# Substitutions in a nanobody against an anti-sigma factor antagonist

The target is an anti-sigma factor antagonist from Nitrospirota.

Target sequence: MVDVVVRSVKGATVVDLHGRLDYRARWQLKAVINQCCLTEPEHLIVNLEDVTFIDSAGLGFLVLAYLRFTGLKRRMTWIQPKGAMATVFDDLRLRELVPIFTTEQEALAIV

Starting nanobody sequence: QVQLVESGGGLVQAGGSLRLSCAASGFTYLIIMSRWYRQAPGKEREWVAAIPGINGSTYYADSVKGRFTISRDNAKNTVYLQMNSLKPEDTAVYYCNVLELDEDFDLHDYWGQGTQVTVSA

All structures and binding effects described here are computed predictions, not experimental findings.

## Step 1

Q: Is binding impaired by the nanobody substitutions D106Y/L107R?

A: Yes, severely, the model predicts, so the starting design remains the parent. In CDR3, D106 forms a salt bridge with target R26, and L107 rests against target L59. The variant cannot be placed reliably, perhaps because it removes a paired charge and brings another to a nonpolar patch.

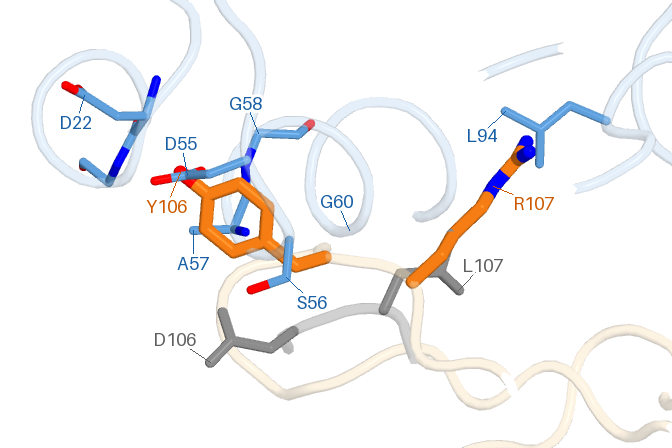
D106Y/L107R laid onto the parent's pose, with old side chains gray, new ones orange and target residues, including S56 and A57, blue. These views use one predicted model apiece and draw its polar contacts as dashes; a bond that most other predictions lack is treated as absent in the text.

## Step 2

Q: How does P52N/H108L alter the interaction with the target?

A: The predicted interaction is greatly enhanced, and this variant becomes the parent. N52 in CDR2 only grazes target E96 and L97, and L108, like the histidine, hardly reaches target S56. Elsewhere, binder Y59 and D106 gain hydrogen bonds to the target backbone, and L107 replaces I32 against target V63. The benefit may be indirect, and neither substitution can be credited alone.

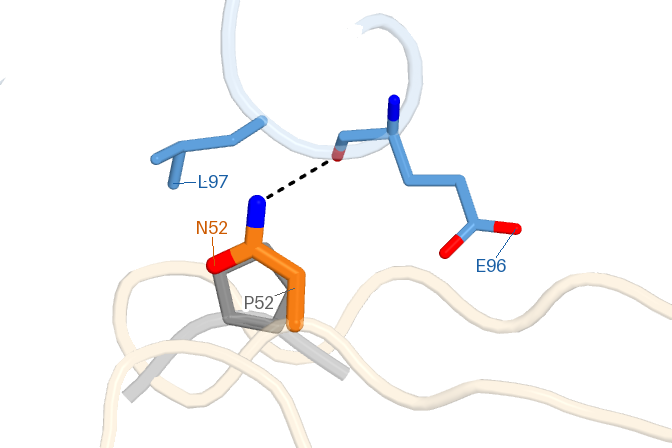
P52N beside target E96 and L97.

## Step 3

Q: Would L99V/L107I likely compromise the binder's hold?

A: Yes, the modelled hold is far weaker, and the parent stays. In CDR3, L99 brushes target L92 and L94, while L107 meets target L59 and V63 and hydrogen-bonds backbone to backbone with target S56. No dependable complex emerges, suggesting that shape matters here as well as hydrophobicity.

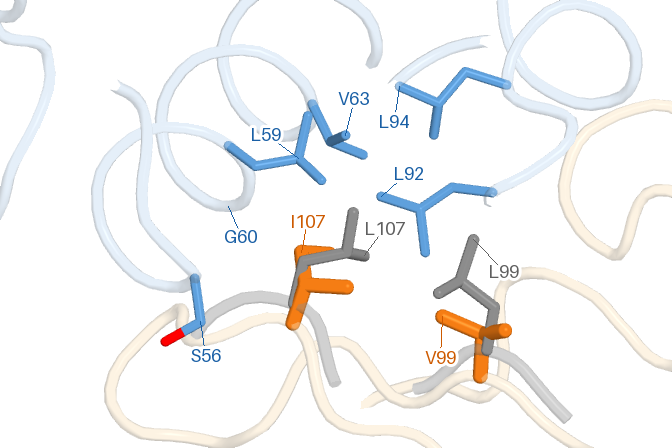
L99V/L107I with target S56, L59, V63 and L92.

## Step 4

Q: Does M33V/F105G impair binding?

A: Yes, predicted binding is impaired, so the pair is dropped. V33 in CDR1 keeps methionine's contacts with target E96 and L97. In CDR3, glycine removes the ring lying against target L64 and merely skims the surface. That loss, or a more flexible loop, is the likelier cause.

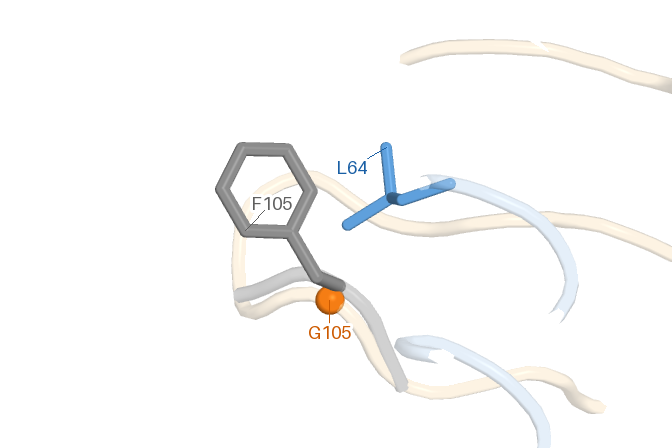
F105G beside target L64.

## Step 5

Q: What does Y59M/L107P do to the interaction?

A: It sharply diminishes the computed interaction, and the parent stands. The variant has no reliable placement. Methionine lacks the hydroxyl that lets Y59 bond to the target E96 backbone, and proline has no amide hydrogen, which could disrupt the backbone pairing with target S56.

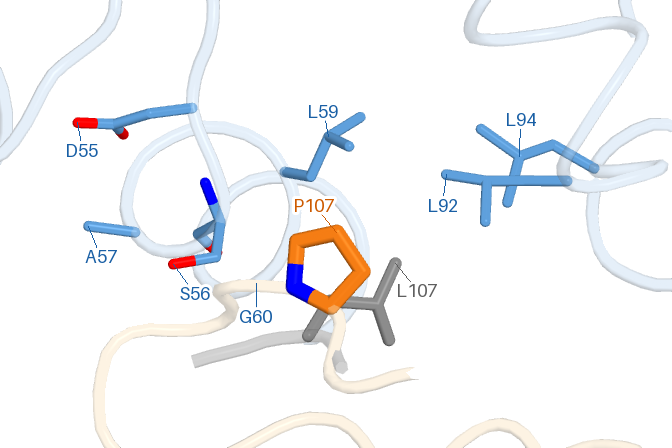
L107P laid onto the parent's pose, near target S56 and L59.

## Step 6

Q: Would Y59D/D106E be likely to loosen the hold?

A: Unlikely; the predicted hold stays about the same, and the parent is kept. D59 in CDR2 lets go of target E96, but framework W47 gains a hydrogen bond to it. E106, still acidic, stays against target S56 and A57. The gains and losses may cancel.

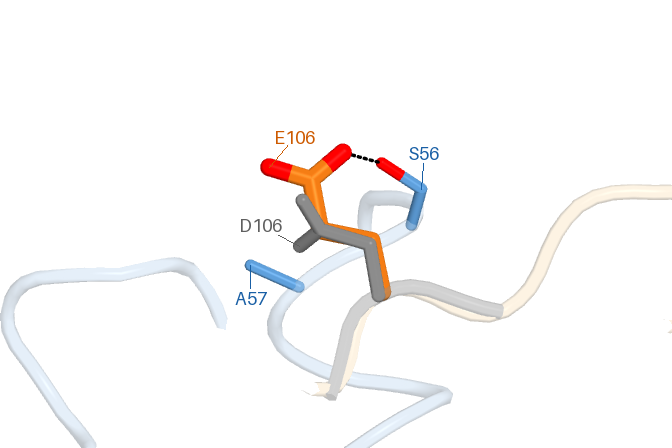
D106E beside target S56 and A57.

## Step 7

Q: Is binding impaired by L101V/L107Q?

A: Yes, predicted binding falls steeply, and neither substitution is kept. The parent's two CDR3 leucines cover target L59, G60, V63 and L64. A shorter valine and a polar glutamine plausibly suit this nonpolar helix face poorly, though the variant's structure is too uncertain to tell.

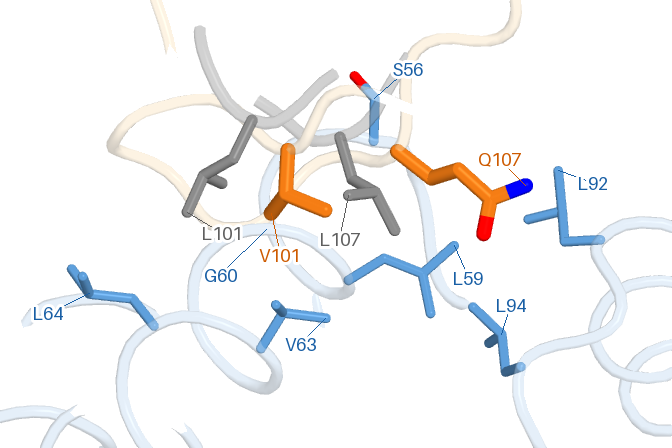
L101V/L107Q laid onto the parent's pose, near target L59, G60, V63 and L64.

## Step 8

Q: How does I32L/M33V change the interaction?

A: The modelled interaction is enhanced, making this the new parent. Both CDR1 residues keep their partners: target L97 for L32, and target E96 and L97 for V33. Nearby, binder R35 now lies against target R93 and E96, so the reshaped side chains may help it settle. M33V is evidently tolerable here, which adds to the suspicion of F105G in step 4.

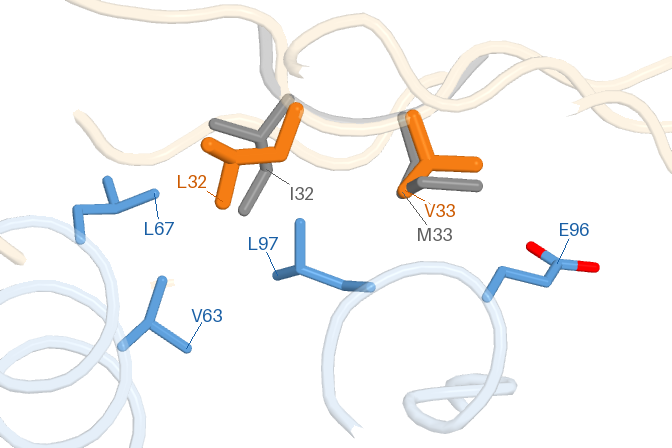
I32L/M33V with target V63, L67, E96 and L97.

## Step 9

Q: Would Y29A/L107F likely compromise the hold?

A: Yes, a large loss is predicted, and the parent is unchanged. Y29 in CDR1 has only a glancing contact with target L64, whereas L107 sits against target L59 and V63. A rigid ring may fit there less well, but the model offers no trustworthy arrangement to inspect.

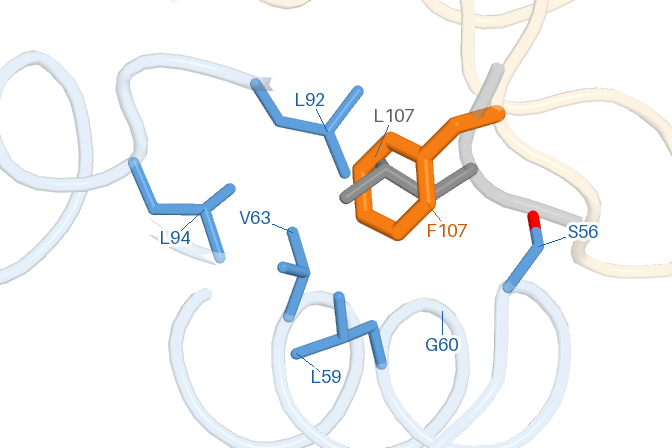
L107F among target S56, L59, V63 and L94.

## Step 10

Q: Does binding suffer with R35W/L107T?

A: Yes, heavily in the model, so both are discarded. R35 in CDR1 hydrogen-bonds to the target L92 backbone and forms a salt bridge with target E96. Tryptophan lacks that charge, and threonine offers less nonpolar surface than leucine. Either could explain why no convincing complex forms.

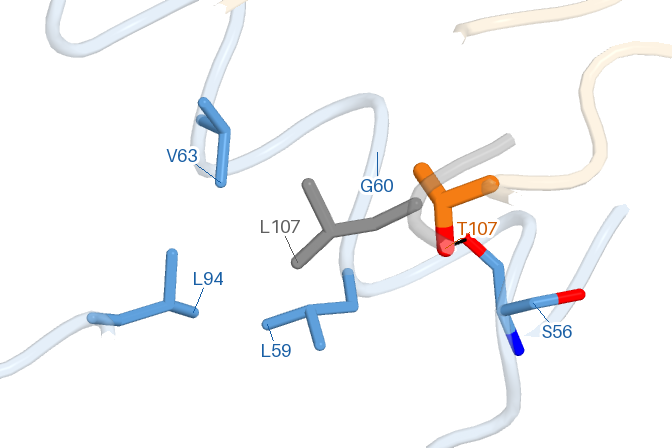
L107T among target S56, L59 and V63.

## Step 11

Q: How does V33A/L107P affect the interaction?

A: The predicted interaction is greatly diminished, and the parent carries on. Alanine offers less to target E96 and L97, and proline again threatens the backbone bond to target S56. As with every earlier change to L107, the binder's placement is uncertain, pointing to that leucine as the common factor.

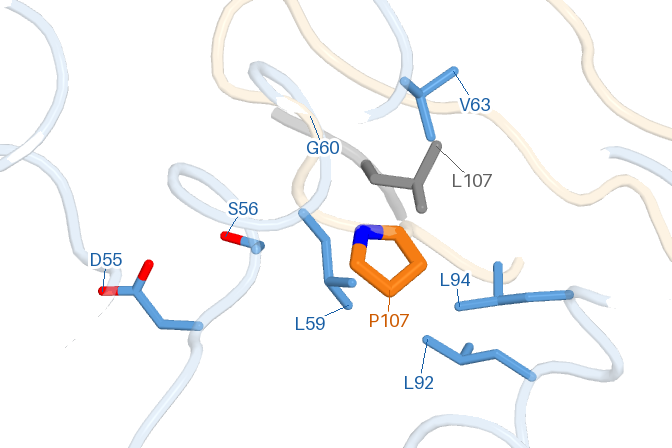
L107P laid onto the parent's pose, near target S56, L59 and V63.

## Step 12

Q: Would G53L/E100Y likely weaken the hold?

A: Unlikely; the hold is expected to tighten, and the variant becomes the parent. Neither position 53 in CDR2 nor position 100 in CDR3 touches the target consistently, before or after. Binder D106 regains packing against target S56, while binder R35 loses some packing. These contacts do not explain the gain.

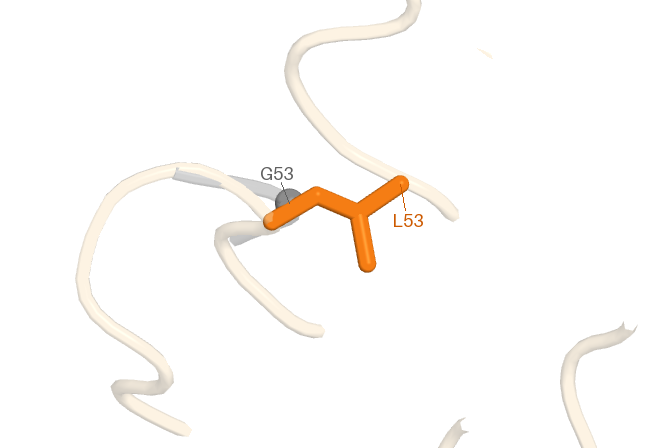
G53L, with no target residue close enough to draw.

## Step 13

Q: Is binding impaired by F105Y/D109W?

A: No, predicted binding is roughly preserved, and the parent is retained. In CDR3, Y105 meets target L64 as phenylalanine does, consistent with the ring being what counts. W109 keeps the contact with target L92 and also reaches target D91, with no clear net benefit.

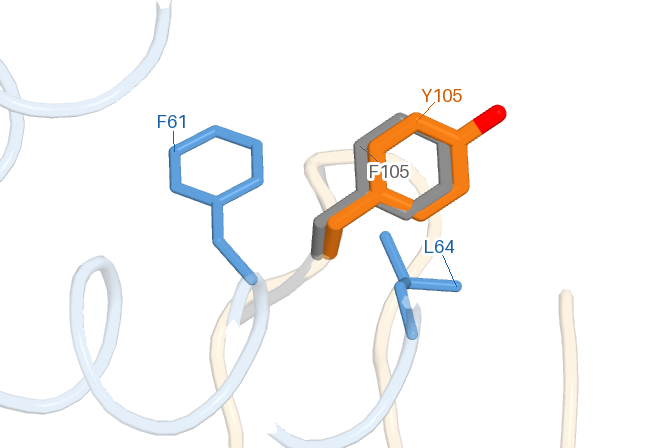
F105Y beside target F61 and L64.

## Step 14

Q: How does L30Y/N52Q alter the interaction?

A: The computed interaction is diminished, so the parent stays. Y30 in CDR1 loses leucine's faint contact with target L67. N52 by now hydrogen-bonds to the target E96 backbone, and the longer Q52 does too. Some packing is even gained elsewhere, so the contacts leave the decline unexplained.

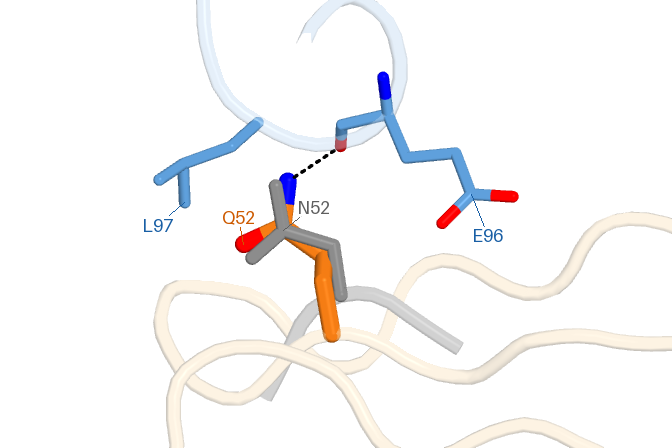
N52Q beside target E96 and L97.

## Step 15

Q: Is L101I/L107F likely to compromise the hold?

A: Yes, the predicted hold weakens, and the pair is set aside. F107 keeps leucine's contacts and adds target L94, while I101 shifts from target G60 to V63, still touching L64. Binder D106 loses its hydrogen bond to target S56, hinting that the new shapes nudge CDR3 out of position.

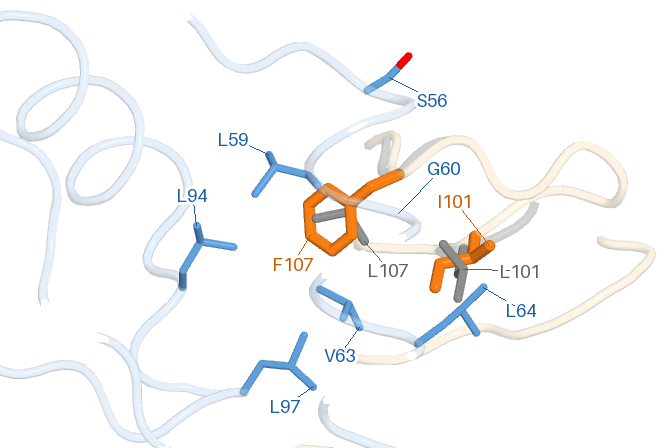
L101I/L107F with target L59, V63, L64 and L94.

## Step 16

Q: Does Y29F/L99R impair binding?

A: Yes, modelled binding is badly impaired, and the parent remains. F29 loses a marginal contact with target L64. R99 hydrogen-bonds to the target L92 backbone as binder R35 loses its own bond there, and binder I54 leaves target L67. The new arginine may displace R35 while putting a charge among target leucines.

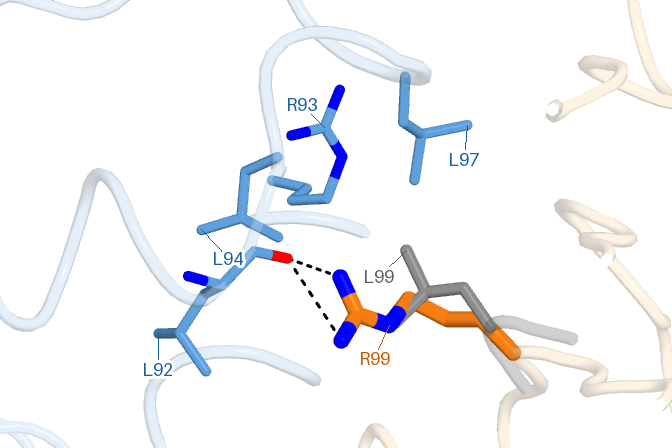
L99R with target L92, R93, L94 and L97.

## Step 17

Q: What effect does R35Q/I54Y have on the interaction?

A: The predicted interaction is much diminished, so neither is carried forward. Y54 in CDR2 keeps the contact with target L67 and adds a hydrogen bond to target T70. The shorter, neutral Q35, however, loses both the bond to target L92 and the salt bridge with target E96, which probably outweighs that addition.

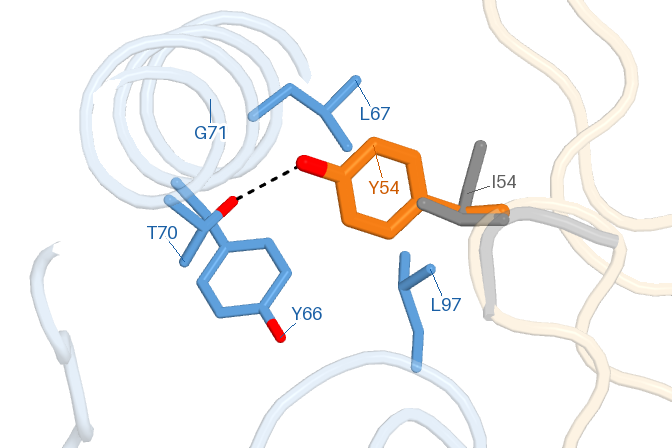
I54Y near target Y66, L67 and T70.

## Step 18

Q: Would L107I/D109W likely loosen the hold?

A: Yes, the computed hold loosens, and the parent is kept. I107 retains target S56, L59 and V63 and adds G60, while W109 stays on target L92. The contacts show no obvious cause, but D109W is tolerated in step 13, making isoleucine's different branching the stronger suspect.

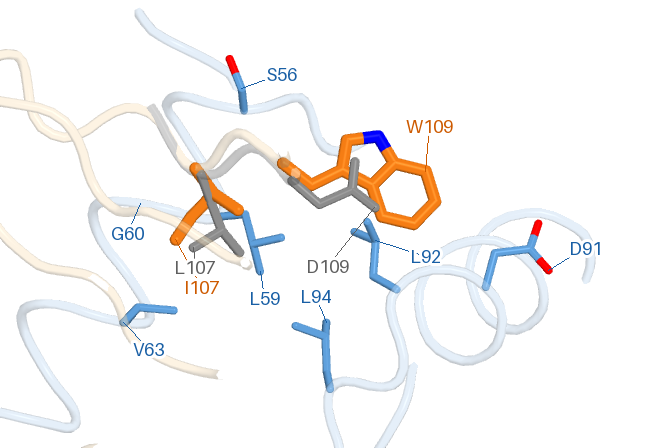
L107I/D109W with target S56, L59, V63 and L92.

## The resulting design

The best design comes from step 12 and carries I32L/M33V/P52N/G53L/E100Y/H108L. It is predicted to bind far better than the starting nanobody, with a confidently modelled interface.

Final sequence: QVQLVESGGGLVQAGGSLRLSCAASGFTYLILVSRWYRQAPGKEREWVAAINLINGSTYYADSVKGRFTISRDNAKNTVYLQMNSLKPEDTAVYYCNVLYLDEDFDLLDYWGQGTQVTVSA

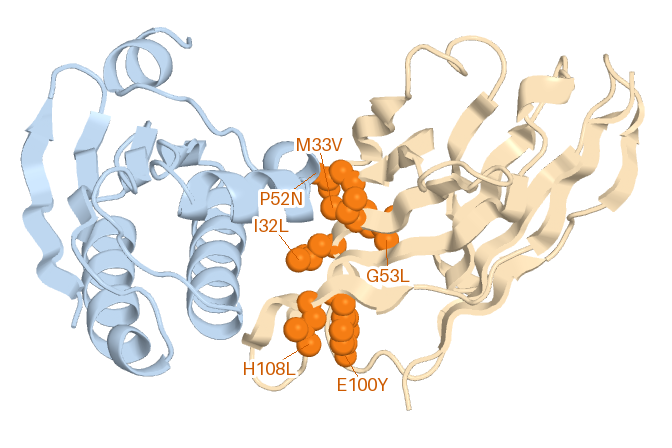
The final complex, with the target pale blue, the binder pale orange and side chains that differ from the start as orange spheres.

## What this target wants from a binder

The predictions favor nonpolar CDR3 side chains on the target helix spanning L59 to L64: leucines at binder positions 101 and 107, and an aromatic ring at 105. L107 also pairs with the backbone of target S56. Every variant replacing it fares worse, even with isoleucine, although each carries a second substitution. Next to it, either acidic residue appears to suit position 106.

Around target L92 to L97, the predictions favor binder R35 for its backbone hydrogen bond and salt bridge, supported by aliphatic residues at 32 and 33 and asparagine at 52. Positions with little direct contact also merit attention, as G53L/E100Y shows.

The results argue against replacing binder L107 or R35, stripping the ring from 105, or putting arginine at 99. An added contact does not ensure better predicted binding, especially when an established one is lost.